# A nanobody against a nuclear transport factor 2 family protein

A helix-borne tryptophan marks this site on a nuclear transport factor 2 family protein from a Xanthomonadales bacterium, with strands and loops completing the surface. Every structure here was predicted, and every binding verdict was computed from those structures rather than measured.

Target: MWALLLTLLLVGCASTSPSSSGRSTGSTAAVVQGYEAAFNAHSPEQVGRWLHEELSWLAIDGDQVRVEARGRAAMLQWLHGYFAQLPDVRAQIETFHGDGRYVAVHECLSWRHEGQARQQCAHGTYEIDNGLIRRVWYWPVEG

Starting nanobody: QVQLQESGGGLVQPGGSLRLSCAASGTISDFSMMGWYRQAPGKERELVASILSRFLKLYAESVEGRFTISRDNVKNTLYLQMNSLKPEDTAMYYCRDILTDSWGQGTQVTVSS

Backbone model:
Amino acid sequence: MWALLLTLLLVGCASTSPSSSGRSTGSTAAVVQGYEAAFNAHSPEQVGRWLHEELSWLAIDGDQVRVEARGRAAMLQWLHGYFAQLPDVRAQIETFHGDGRYVAVHECLSWRHEGQARQQCAHGTYEIDNGLIRRVWYWPVEG
Amino acid sequence: QVQLQESGGGLVQPGGSLRLSCAASGTISDFSMMGWYRQAPGKERELVASILSRFLKLYAESVEGRFTISRDNVKNTLYLQMNSLKPEDTAMYYCRDILTDSWGQGTQVTVSS
């Protein structure tokens, strides 16, 4: 025998508090997102606010690690030239697993060259020290 | 102040290959932004290829697939490997450090039978 019981007992409006505080541990993803936004504003000054003074930008090639850039000041000079050469470049940085110090990323750069859309992506890891990017490791560009 | 010296130009038949070298005085930094440019008689200087980072190389459409830019950090040398050369590639070729706007003296490439 089928009994239709319309018993909607909402015994408590579970107005959930925003769980926005439950993002990645230690806000390492938030630092990368801030860097991404500053990069996309094409402002070396704004980017520099996310960079540790002793920044290392590193490339992984098989069993070797090479320093591509060292220091915040050198990076800012490089970014000035980079944005001048690629005035429409945009970064999209997806963060995956992070803790209080490290976060894995998949980073894509897109731009236009002689009227054609271009894109370049790589896996990487950001190391965050006291809210600043201390090191970035990149694997070879996908391709 | 970076000083640049090109070498490796010469006369080659159509379809041939050349490798240009650009030696830099002092240390090329890991952040060096460098390129190869060329100027044919009666034409303006044009970009051929550039390295903007370890991960980003740009090529003129006319040379893409035939030319390869590379850098040797140990030797502080920029290279341009030029394959499948055409008469239209005949020009004076120049090396440039883009950030300091420093130029080499150039090396002549002539593609002719």

Numbering runs sequentially along each chain, not by an antibody scheme. All swaps were in the nanobody, and the starting design served as the first lead.

## CDR1 and CDR2 along the helix

Candidate 1 combined F31→M, M33→R, L56→I and Y59→F, and predicted binding was far weaker. No reliable pose emerged. In the lead, binder M33 lay against target W78, G81 and Y82, a largely nonpolar patch that may suit arginine poorly, though no single swap could be blamed.

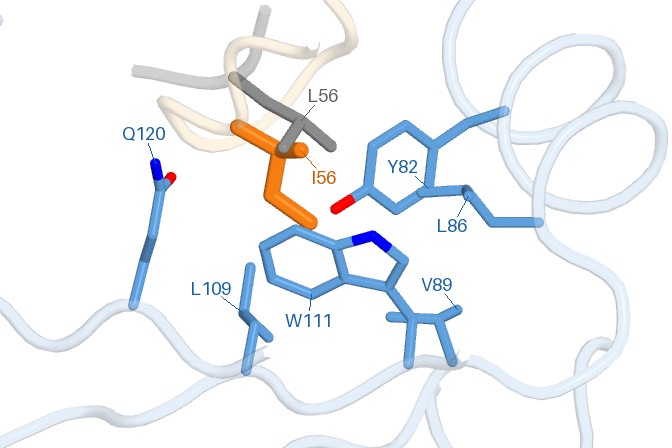
L56→I near target Y82, L86 and W111, with the old side chain gray, the new one orange and target residues blue. Throughout, dashed lines are the polar contacts of just the one model drawn; the text counts only contacts that most of the models share.

Candidate 2 carried L52→H, S53→D, R54→Y and L56→K, which together were predicted to weaken binding severely. Its placement was also uncertain. The swaps put polar or charged groups where the binder had touched target W78, Y82, L86 and W111, and removed the arginine that formed salt bridges with target D61 and E68. Either could have been costly.

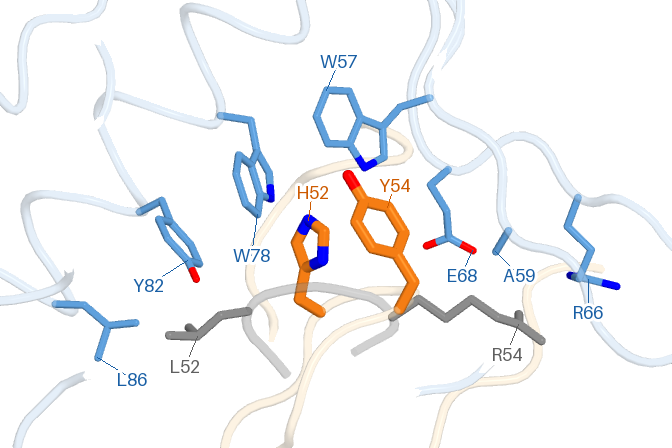
R54→Y and L52→H laid onto the earlier pose, near target R66, E68, W78 and Y82.

With S53→T and Y59→N, candidate 3 had stronger predicted binding and became the current lead. Binder T53 still touched target W78, and N59 kept the hydrogen bond to target H113, which runs through the binder's backbone. Binder E61 gained packing on target E114, while L52, R54 and L56 each lost some contact. These changes did not clearly explain the gain.

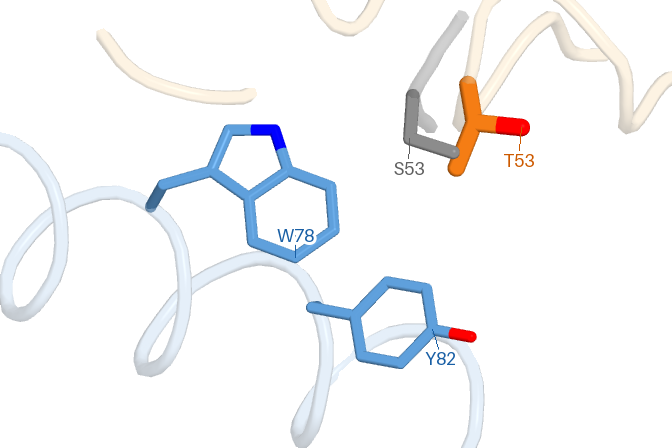
S53→T beside target W78 and Y82.

## CDR3 and the neighboring loops

Candidate 4 made S29→I, M33→I, N59→Y and L99→N. Predicted binding improved, and all four were carried forward. Binder I33 covered the same patch as methionine, the restored Y59 kept its backbone bond, and I29 made no consistent contact. Where binder L99 had only packed on target W78, asparagine added hydrogen bonds to the backbone of target Q77 and W78. Binder S50 also bonded to target Q85. The new polar contacts plausibly helped, but no swap was isolated.

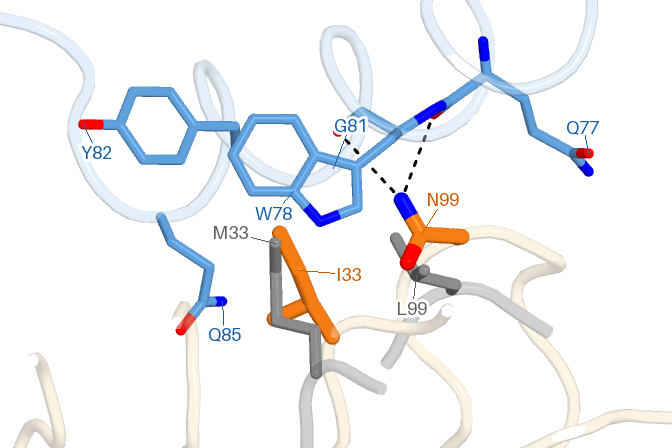
M33→I and L99→N near target Q77, W78, G81 and Y82.

Candidate 5 introduced F31→W, L56→H, Y59→F and T100→S, a set predicted to be very damaging. Binder H56 formed hydrogen bonds to target Y82 and Q120, and W31 reached target A74, but the pose moved. Binder F55 lost its hold on target Q120 and V141, and S100 lacked threonine's faint touch on target Q77. The new bonds apparently did not repay the rearrangement.

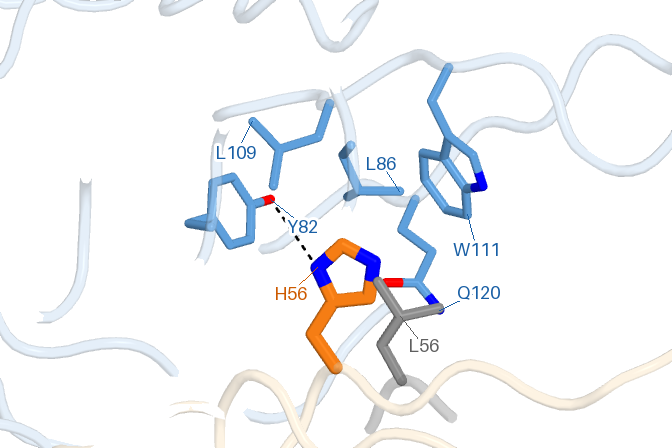
L56→H among target Y82, W111 and Q120.

In candidate 6, L52→Y and L58→Y sharply reduced predicted binding. The model could not place the nanobody with confidence. Binder L52 had nestled against target Y82, Q85 and L86, and L58 against target H113, so the larger rings may have crowded one or both spots.

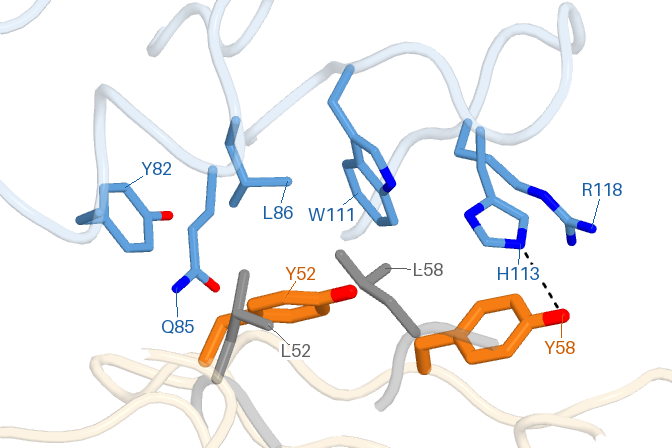
L52→Y and L58→Y near target Y82, Q85, L86 and H113.

## CDR1 and its surroundings

Candidate 7, S32→P alone, was predicted to be advantageous and became the current lead. Neither serine nor proline made lasting contact with the target. Nearby, however, binder I28 gained packing on target Q77, and D30 formed a backbone-to-backbone hydrogen bond with target E68. Binder N99 shifted its packing from target W78 to Q77 and lost the bond from its own backbone. Proline restricts backbone rotation, so it may have held CDR1 in a shape that fitted the target.

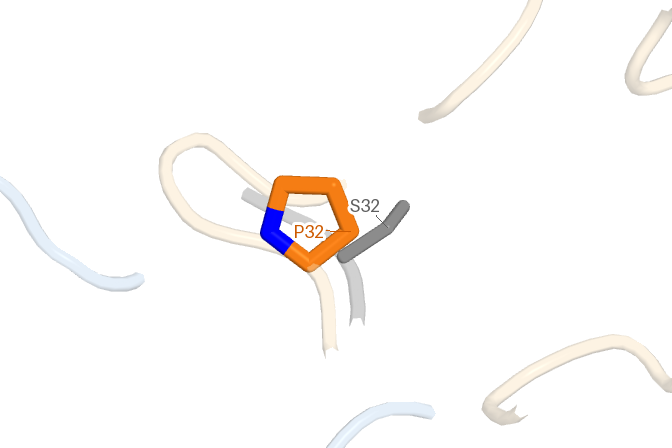
S32→P, with no target residue close enough to be drawn.

Candidate 8 tried I33→W, and predicted binding fell steeply. No dependable pose remained. Isoleucine had sat over target G81, between W78 and Y82. Glycine's lack of a side chain leaves a shallow hollow on a helix, probably too small here for an indole ring.

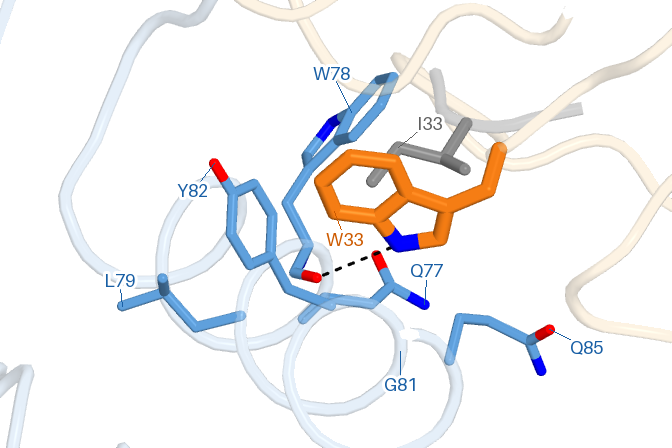
I33→W against target W78, G81 and Y82.

Candidate 9 paired L56→I with N99→L and was predicted to weaken binding greatly. Binder I56 touched more than leucine had, adding target Y82, L86 and Q120 to W111. Binder L99 packed on target W78, but its side chain could not replace asparagine's hydrogen bonds to the helix backbone. The contacts of binder I28 with target Q77 and D30 with the E68 backbone also disappeared, suggesting a disturbance reaching into CDR1.

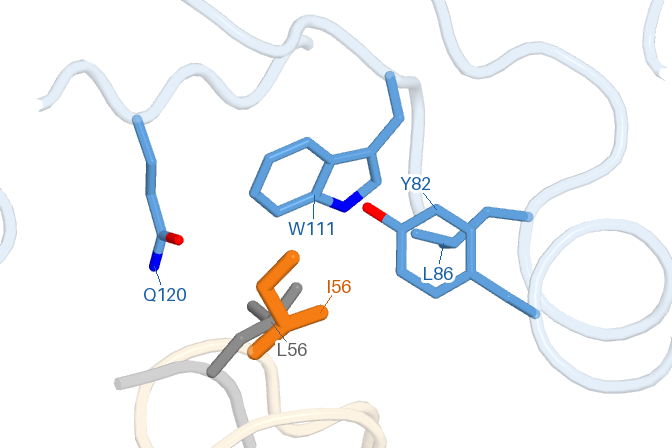
L56→I near target Y82, L86, W111 and Q120.

For candidate 10, I29→S and I33→A, predicted binding was much weaker. In the current lead, binder I29 had come to rest on target A74, Q77 and W78, and serine lost that packing. Binder A33 only grazed target W78, while D30 and F31 lost their backbone pairing with target E68. The smaller side chains seemed to leave CDR1 poorly supported.

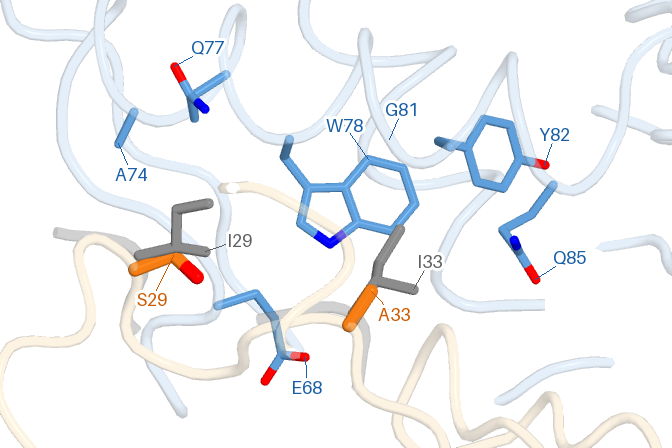
I29→S and I33→A facing target A74, Q77, W78 and Y82.

## The helix face and the strands beside it

Candidate 11 combined I33→M, T53→S, L56→I and N99→L, and predicted binding was strongly reduced. Binder M33 kept isoleucine's contacts, S53 gained a hydrogen bond to target Y82, and I56 again packed more widely. Yet hydrogen bonds vanished at binder 99, as well as from binder F31 to target W78, S50 to Q85 and F55 to Q120. Those losses may have outweighed the added packing.

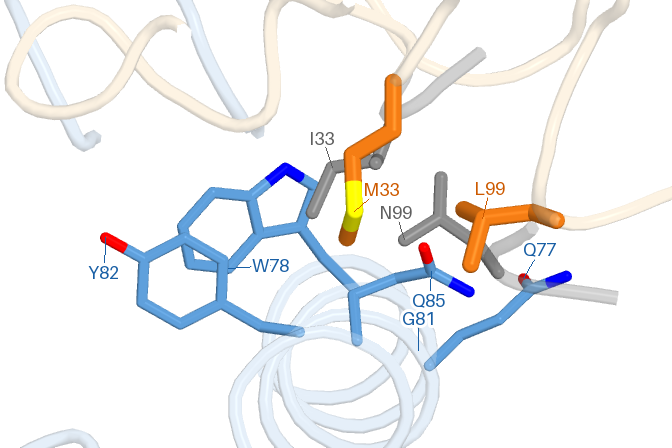
I33→M and N99→L near target Q77, W78, G81 and Y82.

Candidate 12, F31→M with I98→L, was predicted to be tolerated, with binding about unchanged, and the current lead stayed. Binder M31 kept the packing on target E68 and the bond to W78, although both it and D30 lacked backbone pairing with E68. Binder L98 added target A84 to its contacts with G81 and Q85. Gains and losses may have cancelled.

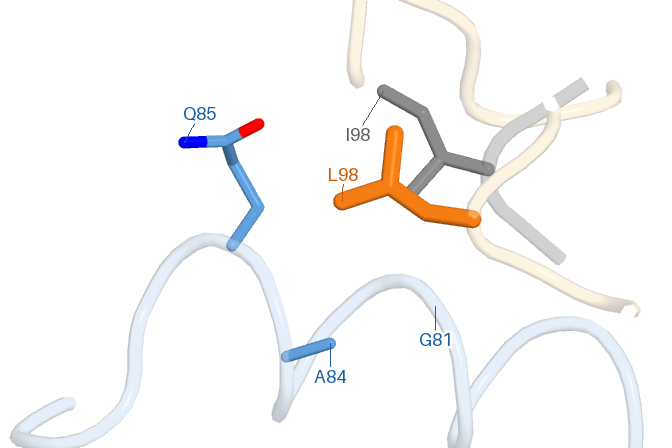
I98→L beside target G81, A84 and Q85.

Candidate 13 tested L56→I alone, and predicted binding was weaker. Isoleucine kept target W111 and added Q120, so the contacts did not explain the decline. Its branching close to the backbone may fit CDR2 less well. The drop was milder than in candidate 9, suggesting that N99→L had carried its own cost there.

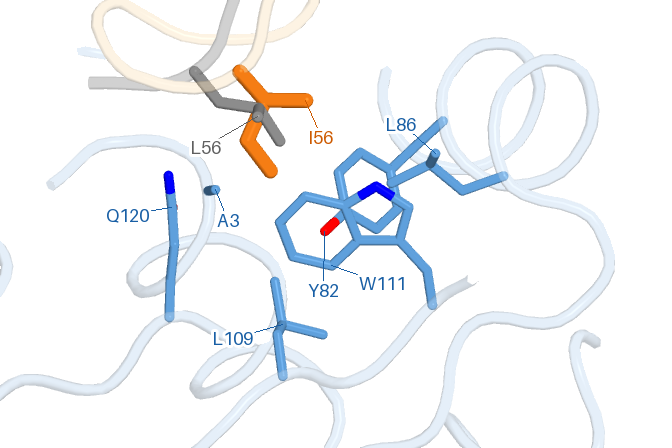
L56→I near target W111 and Q120.

Candidate 14 isolated I33→A, which was predicted to be highly damaging. Alanine scarcely reached target W78 and lost G81 and Y82. Binder L52 and N99 gained contacts with target W78, but F31 lost its bond to that residue and N99 its bond to the Q77 backbone. With both alanine and tryptophan faring badly, position 33 appeared to need a side chain of intermediate size.

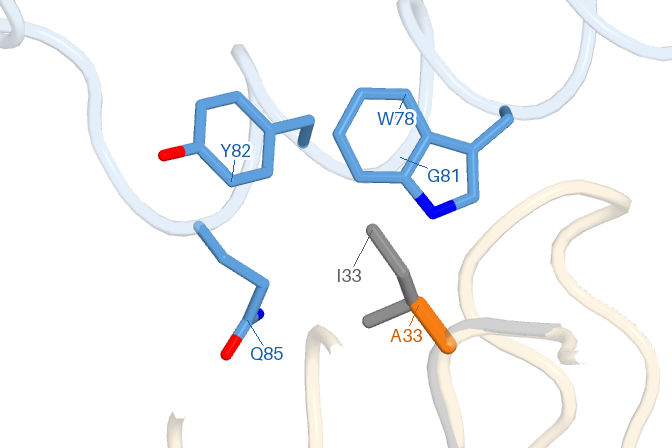
I33→A opposite target W78, G81 and Y82.

Candidate 15 joined L52→R to L56→I, and predicted binding was far weaker. No trustworthy pose was found. Since I56 alone had cost less, arginine probably added to the damage by bringing a long, charged side chain to binder L52's place against target Y82, Q85 and L86.

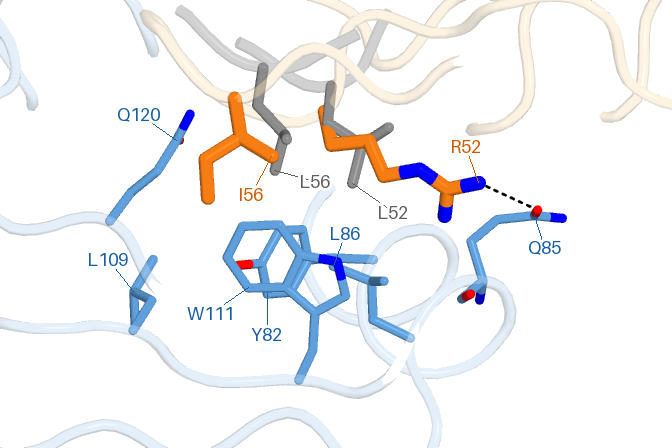
L52→R and L56→I near target Y82, Q85, L86 and W111.

## The whole interface

Candidate 7 was the best design overall, with a confidently modelled interface and far stronger predicted binding than the start. It carried S29→I, S32→P, M33→I, S53→T and L99→N.

Final nanobody: QVQLQESGGGLVQPGGSLRLSCAASGTIIDFPIMGWYRQAPGKERELVASILTRFLKLYAESVEGRFTISRDNVKNTLYLQMNSLKPEDTAMYYCRDINTDSWGQGTQVTVSS

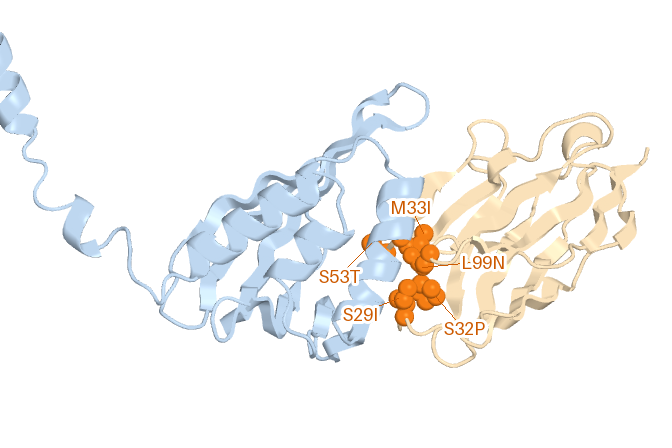
The final complex, with the target pale blue, the binder pale orange and side chains that differ from the start as orange spheres.

The predictions favored medium-sized nonpolar side chains along the target helix: isoleucine at binder 33 over W78, G81 and Y82, and leucine at 52 against Y82, Q85 and L86. Binder I28, I29 and I98 extended that packing. Asparagine at 99 supplied hydrogen bonds to the helix backbone, and proline at 32 appeared to set up CDR1 for pairing with target E68. Beyond the helix, the favored design kept binder L56 on target W111, the R54 salt bridge to target E68, and backbone bonds from binder F55 and Y59 to target Q120 and H113.

The predictions disfavored a very small or very large residue at binder 33, and isoleucine at 56. Every replacement tried for L52 and every return to leucine at 99 also fared badly, though always alongside other swaps. Extra contacts alone did not ensure stronger predicted binding.